An asparagine on one strand of a YolD-like family protein from Paenibacillus offers a binder both a side chain to rest against and a backbone to hydrogen-bond with. Around it, this target presents hydrophobic strand residues, several acidic side chains and a nearby loop. The starting binder is a helical protein of 90 residues that meets the site with its first and fourth helices. Every structure and binding outcome described here is a prediction, with no affinity measurement behind it.

Target sequence: MTNMLRSQIEYWFNSKTLLTIKILNAKGKEESLHGRIISYEPESNNILFYEDDFKRVDNILLSEILNVETS

Starting binder sequence: SEEERVKARLREKLRNFVEYYAPRLAGLSGEVGRAFEAAMRYINGEAGFDEVMAEVERAIKELEKEKDPQLKLAHLAFMGIANVVEKINQ

Predicted structure:
Amino acid sequence: MTNMLRSQIEYWFNSKTLLTIKILNAKGKEESLHGRIISYEPESNNILFYEDDFKRVDNILLSEILNVETS
Amino acid sequence: SEEERVKARLREKLRNFVEYYAPRLAGLSGEVGRAFEAAMRYINGEAGFDEVMAEVERAIKELEKEKDPQLKLAHLAFMGIANVVEKINQ
């Protein structure tokens, strides 16, 4: 289980840290998104991620996350 | 086909998302509840793209000026739902 990832996500959600998140998308391709975690709950399997530049909300499953970097 | 497998993954993702948020937010108003019901019907194959997008877009418009934190969360959730539904149908 990815308890360390969940703890990091909770921290970034609470601090509204600007992130670059790399996901495996539905097409099986790596996709990088730039934004902030705007919703996360400890028991959930997803986050809401807001891409500031596009004013777009992404639903991201924790299982889709390959890598996260802070700005 | 590969296209159909991609759409199936997106539908499964949408189901996970809607099933998480609907119980938490559907009771905020009749409009929010109706939009989540449309999303569930869409996921279950009981409604088409036009029906779900009409209801979700209506909810997004109603919610865009709301200041209450839970209504703002519902607004973001429906923006995410619309995003996934559009990807399924492109």

Mutations are always in the binder. Each design is built on, and compared with, the parent sequence, meaning the best one up to that point.

Design 1 carries V6T in helix 1, where Val6 rests against the target's loop residues Ala26 and Lys27. Predicted binding is essentially unchanged, and the mutation is not kept. Thr6 still meets Ala26 but no longer Lys27. Threonine is branched like valine and similar in size, which may be enough here.

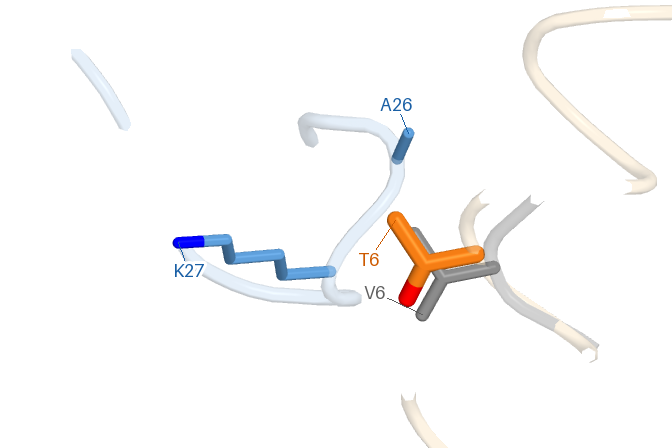
V6T beside target Ala26 and Lys27, with the old side chain gray, the new one orange and target residues blue. The close-ups each come from a single predicted structure, whose polar contacts are dashed; the discussion ignores those that don't recur across predictions.

In design 2, L10F replaces a helix 1 leucine that also lies against target Ala26. By the model, this variant is less likely to bind. Phe10 keeps the same partner, so the contacts do not explain the loss, although a rigid ring may fit the loop less comfortably.

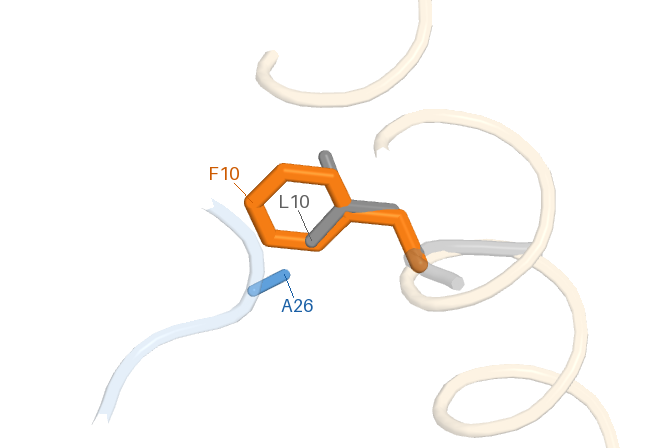
L10F with target Ala26.

Design 3 introduces N83L in helix 4. Asn83 leans on target Arg56 and hydrogen-bonds to Asp58 and the backbone of Val57. The mutation is predicted to diminish binding greatly, and the model cannot place the binder reliably. Leucine is about the size of asparagine but lacks its amide, suggesting that the hydrogen bonds are what this strand needs.

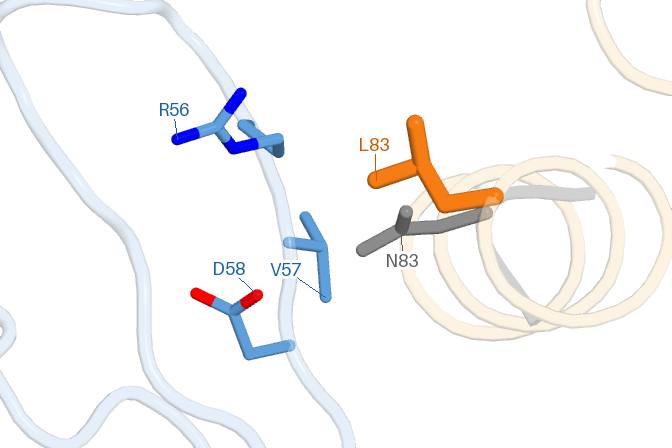
N83L laid onto the parent's pose, near target Arg56, Val57 and Asp58.

Design 4 combines K13H+F17N in helix 1. Lys13 hydrogen-bonds to the backbone of target Asn59, forms a salt bridge with Glu64, and lies along both residues and Leu61; Phe17 covers Leu48 and Asn59. The pair makes binding far less likely in the model, and no dependable complex emerges. Histidine is shorter than lysine and mostly uncharged, while asparagine offers little hydrophobic surface, so either could be responsible.

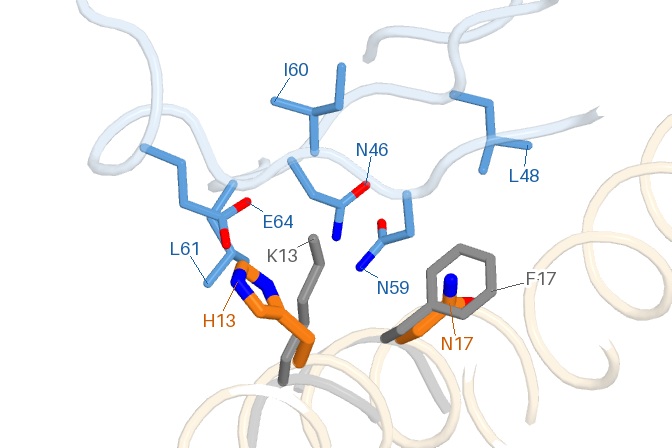
K13H+F17N on the parent's pose, with target residues including Leu48, Asn59, Leu61 and Glu64.

The mutation in design 5, A59M, falls in binder helix 3, where Ala59 makes no lasting contact with the target. It is predicted to boost binding and enters the parent sequence. Met59 also stays clear of the target, while binder Lys13 loses its packing against target Asn59, Leu61 and Glu64. These contacts do not account for the gain; better packing within the binder is one possibility.

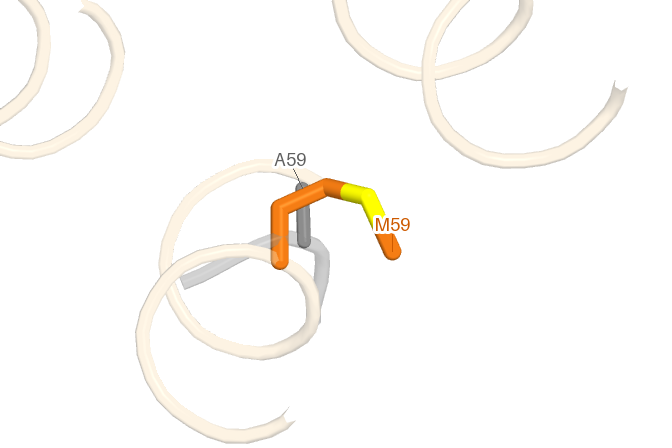
A59M, with no target residue close enough to be drawn.

Design 6 pairs R9S with F17Y. In helix 1, Arg9 hydrogen-bonds to the backbone of target Ala26, and Phe17 sits on Leu48 and Asn59. Predicted binding drops sharply. Ser9 only grazes Ala26, whereas Tyr17 retains the ring's contacts and adds a hydrogen bond to the Asn59 backbone. Serine is probably too short to replace arginine, but the new hydroxyl at 17 may carry its own cost.

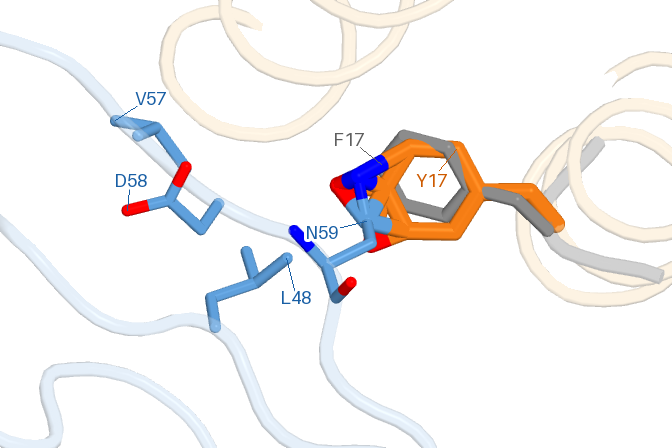
F17Y among target Leu48, Val57, Asp58 and Asn59.

With R9F+K87H, design 7 alters the arginine bonded to the target Ala26 backbone and a helix 4 lysine that just reaches Asp58. The model rates it much less likely to bind. The binder shifts: Phe9 lies against target Ala26 and Glu64, His87 has no stable partner, and Lys13 regains packing on target Asn59. Losing a hydrogen bond and positive charge beside an acidic surface plausibly outweighs the added packing.

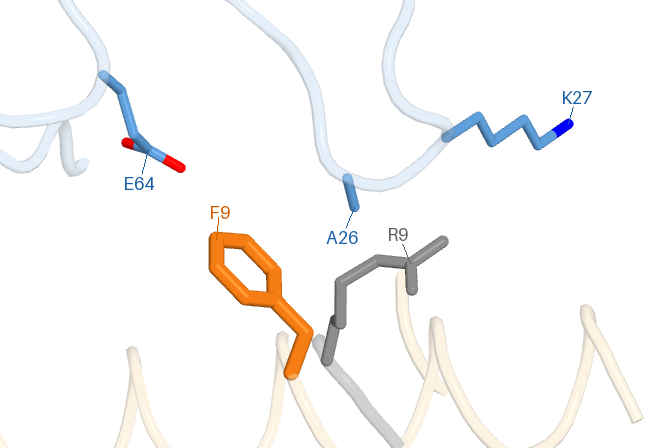
R9F near target Ala26, Lys27 and Glu64.

Design 8 makes L76Y+N83E in helix 4, where Leu76 contacts target Ile38 and Asn83 bonds to Val57 and Asp58. Together they are predicted to diminish binding. Tyr76 spans Ile38 and Val57; elsewhere, binder Lys13 packs against target Asn59 and binder Tyr21 hydrogen-bonds to Ser39. Glu83 still meets Arg56, but loses the hydrogen bonds and brings a negative charge close to Asp58. Given the N83L result, it is the likelier cause.

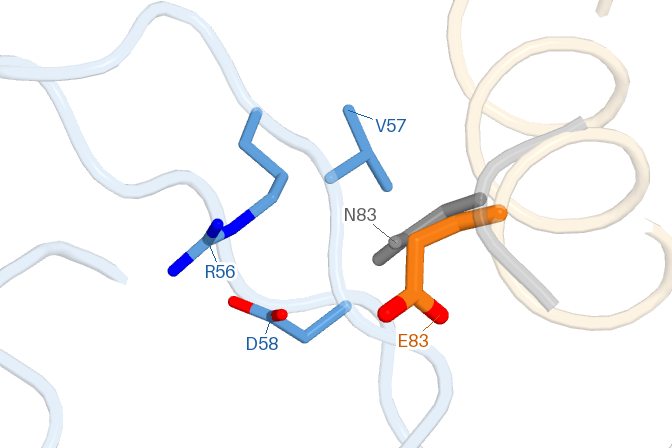
N83E facing target Arg56, Val57 and Asp58.

In design 9, R9K+L73N replaces the arginine bonded to target Ala26 and a helix 4 leucine that brushes Ser39 and Leu48. Binding becomes much less likely by the model, which finds no convincing arrangement. Lysine preserves the charge but not arginine's reach or hydrogen-bonding geometry, and asparagine may disturb hydrophobic packing at 73. The effects cannot be separated.

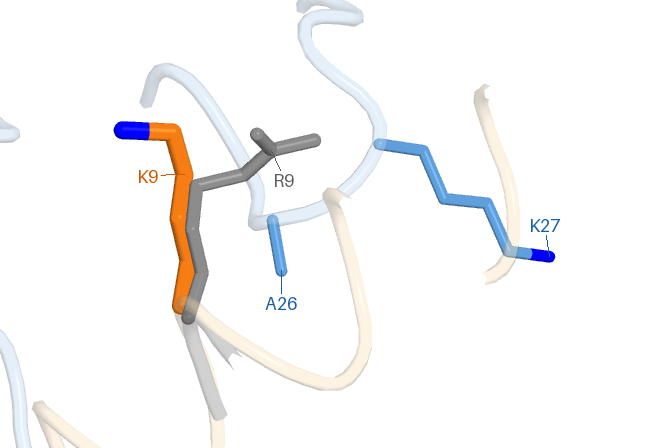
R9K superimposed on the parent's pose, beside target Ala26 and Lys27.

Design 10 brings H75Q+G80A to helix 4. His75 has no regular target partner, and Gly80 only skims target Val57. The combination is predicted to boost binding substantially, and both mutations join the parent sequence. Ala80 now presses against Val57, while Gln75 stays off the interface. Binder Lys87 gains a salt bridge to target Asp58 and Lys13 packs against Asn59, although Tyr21 leaves Leu48. Alanine may fill a small gap and steady the helix, but Gln75 could also contribute.

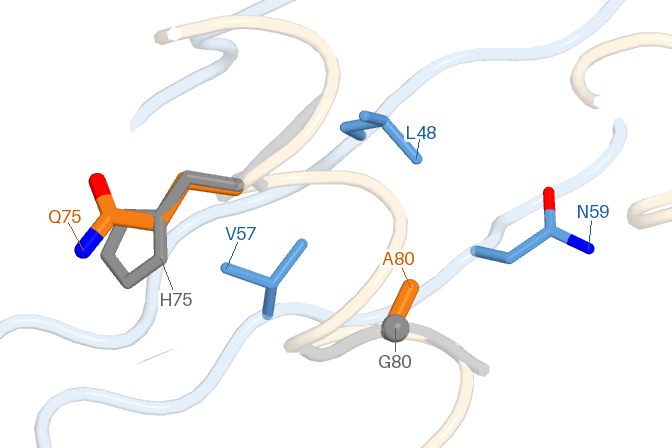
G80A+H75Q with target Leu48, Val57 and Asn59.

Design 11 tests V32I in helix 2, at a valine without persistent target contacts. The model sees about the same likelihood of binding, so the parent sequence stands. Ile32 likewise makes no steady contact, and this conservative change away from the interface appears to be tolerated.

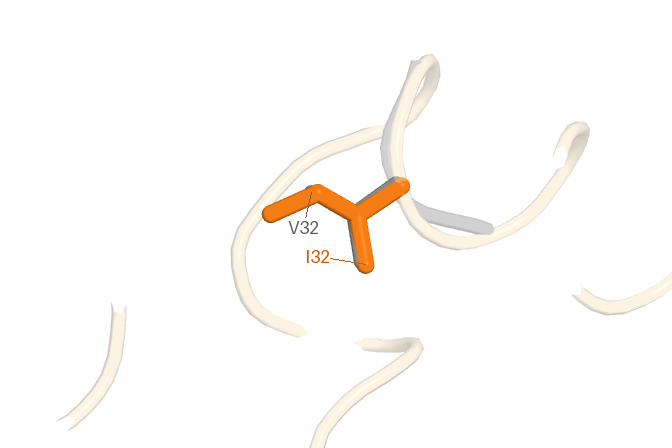
V32I, with no target residue within drawing range.

V6L+L10G, in design 12, changes the valine against target Ala26 and Lys27 and the leucine against Ala26. The variant is less likely to bind, by the model. Leu6 touches only Lys27, and Gly10 loses hold of the target. Both thus let go of Ala26, which probably loosens the grip on the loop; glycine may also weaken helix 1.

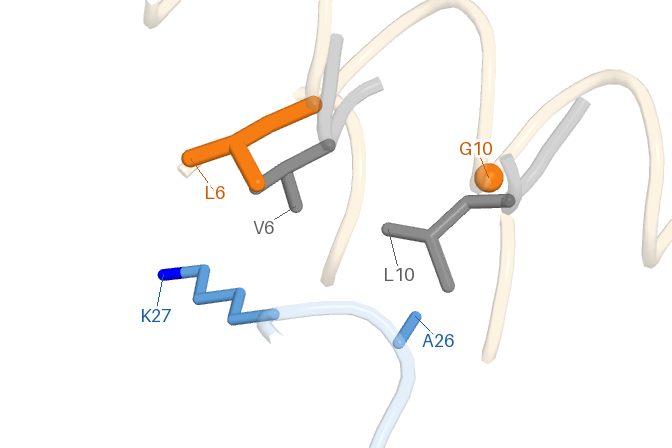
V6L+L10G beside target Ala26 and Lys27.

Design 13 carries V6T+F17H, affecting the valine at the target loop and the phenylalanine on target Leu48 and Asn59. A large loss of binding is predicted, and the binder's placement becomes uncertain. Since V6T alone was neutral in an earlier parent, His17 is the main suspect. Its smaller, more polar ring is probably a poor partner for Leu48.

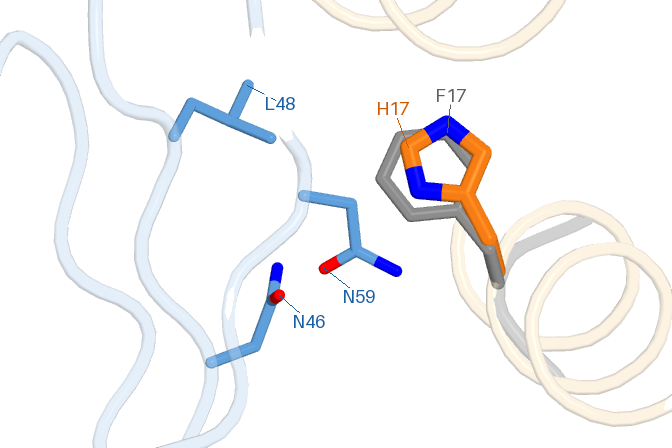
F17H overlaid on the parent's pose, near target Asn46, Leu48 and Asn59.

Design 14 introduces L10R+V84M. Leu10 rests on target Ala26, while Val84, in helix 4, has no consistent target contact. This design is more likely to bind, by the model, and becomes the parent sequence. Met84 reaches target Asn59, and Arg10 keeps the Ala26 contact despite approaching the like-charged Lys27. A salt bridge between binder Arg24 and target Glu43 disappears. Methionine's added reach could explain the gain, but neither mutation is tested alone.

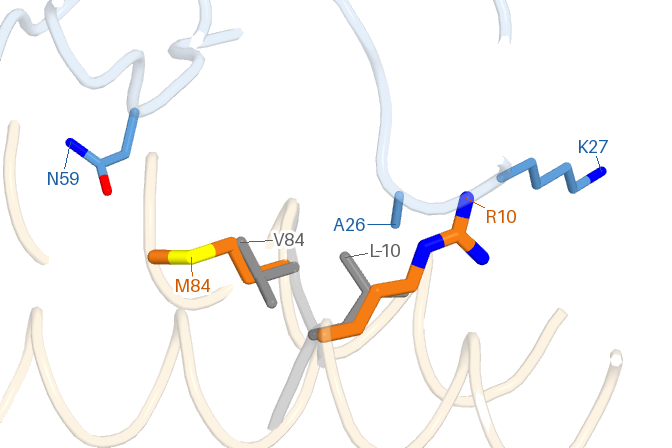
L10R+V84M with target Ala26, Lys27 and Asn59.

In design 15, L76A shortens the helix 4 leucine that lies on target Ile38. Predicted binding holds roughly level, and the parent sequence is retained. Ala76 makes only glancing contact with Ile38, Leu48 and Val57, suggesting that leucine's bulk contributes little here.

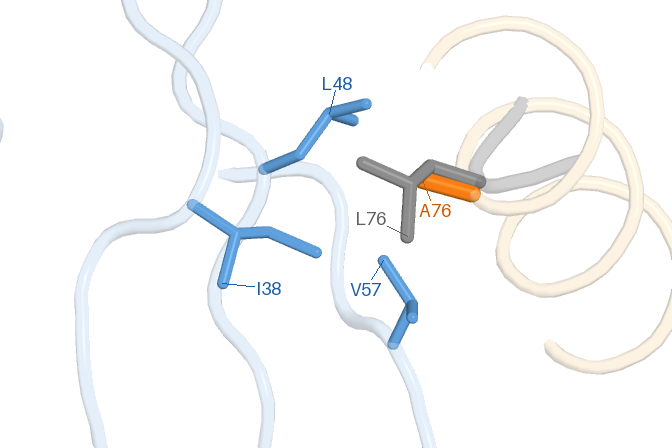
L76A near target Ile38, Leu48 and Val57.

Design 16 combines Y21H+A80W. Tyr21, in helix 1, lies against target Glu41, and Ala80 against Val57. The mutations are predicted to diminish binding severely, leaving no trustworthy model of the complex. Tryptophan probably overfills the space between helix 4 and the strand, though the smaller ring at 21 may share responsibility.

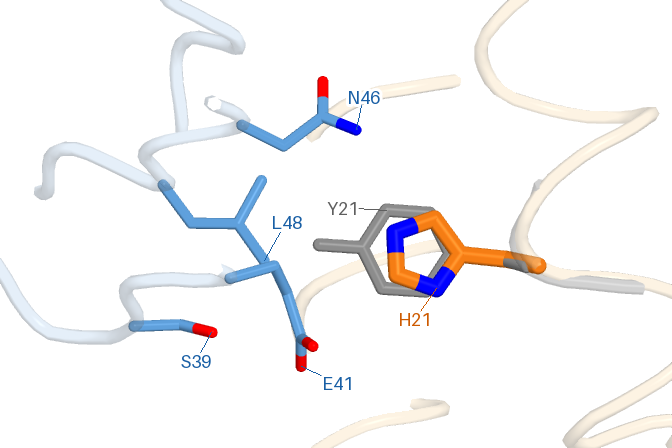
Y21H placed on the parent's pose, with target Ser39, Glu41, Asn46 and Leu48.

For design 17, the mutations are L73N+M79L in helix 4. Leu73 lightly touches target Ser39, Glu41 and Leu48, and Met79 contacts Val57. The model finds binding far less likely and does not settle on a position for the binder. Both designs containing L73N fare this way, hinting that 73 needs a hydrophobic residue, but branched Leu79 may also fit Val57 poorly.

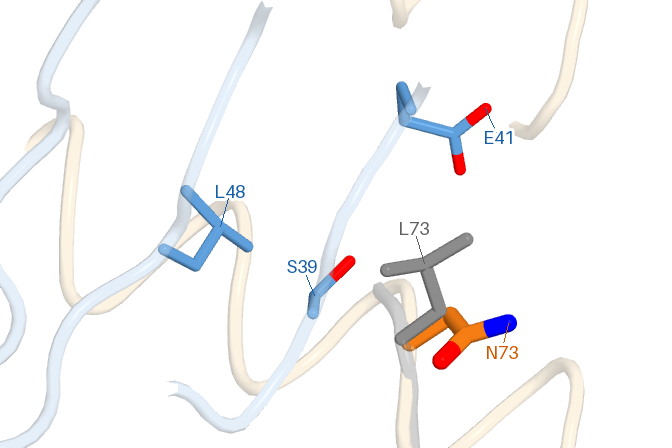
L73N on the parent's pose, near target Ser39, Glu41 and Leu48.

Design 18 applies R9G+A80Q to the arginine bonded to target Ala26 and the alanine against Val57. Predicted binding falls steeply, and no reliable bound structure results. Glycine cannot supply the side-chain hydrogen bond, and glutamine puts a longer, polar group into an apparently tight, hydrophobic spot. Either might suffice.

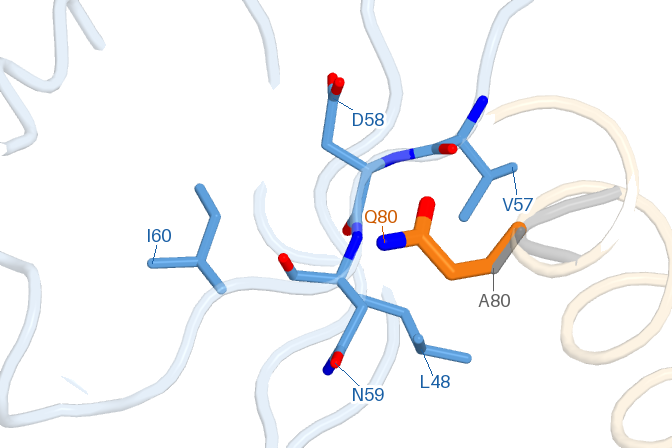
A80Q laid over the parent's pose, with target Leu48 and the strand from Val57 to Ile60.

In design 19, K13E+Y21T changes the lysine that engages target Asn59 and Glu64 and the tyrosine on Glu41. By the model, the variant is far less likely to bind, and its docking is unresolved. Glu13 would turn the salt bridge with Glu64 into a repulsion, while Thr21 would remove an aromatic surface; their shares are unknown.

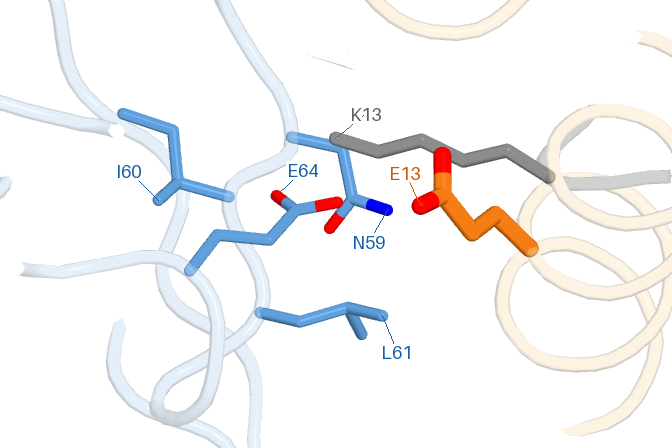
K13E with target Asn59, Ile60, Leu61 and Glu64.

The best sequence overall is design 14, which differs from the start by L10R+A59M+H75Q+G80A+V84M. It is predicted to be far more likely to bind than the starting binder, and its interface is modelled with confidence.

Final binder sequence: SEEERVKARRREKLRNFVEYYAPRLAGLSGEVGRAFEAAMRYINGEAGFDEVMAEVERMIKELEKEKDPQLKLAQLAFMAIANMVEKINQ

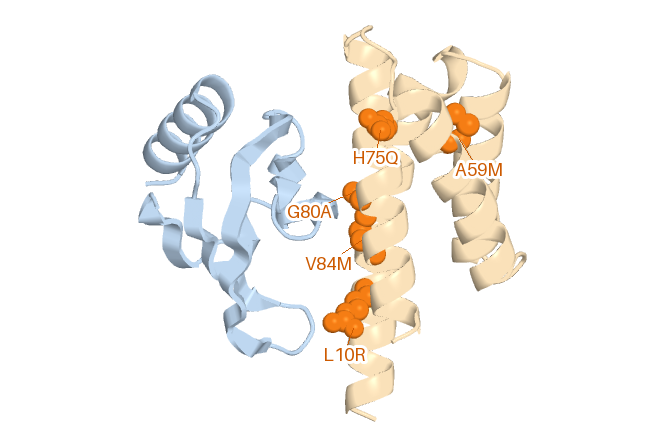
The final complex, with the target pale blue, the binder pale orange and side chains that differ from the start as orange spheres.

The predictions favor a binder that follows the target strand from Arg56 to Asn59 with both hydrogen bonds and close packing. The clearest case is binder Asn83, whose amide bonds to target Val57 and Asp58. Nearby, they favor a small Ala80 and Met79 against target Val57, Met84 against Asn59, and Lys87 opposite Asp58. In binder helix 1, they favor Phe17 over target Leu48, Lys13 reaching the Asn59 backbone and Glu64, Arg9 bonded to the Ala26 backbone, and Tyr20 and Tyr21 against Glu41. Most of these preferences rest on paired mutations or modelled contacts, so their individual weights are uncertain.

Binder positions 6, 32 and 76 accept threonine, isoleucine and alanine, respectively, and methionine at binder position 59 helps in the model without touching the target. The predictions argue against acidic residues facing target Asp58 or Glu64, bulk at binder position 80, more polar residues at 17 or 73, phenylalanine or glycine at 10, and giving up the hydrogen bonds of Arg9 or Asn83.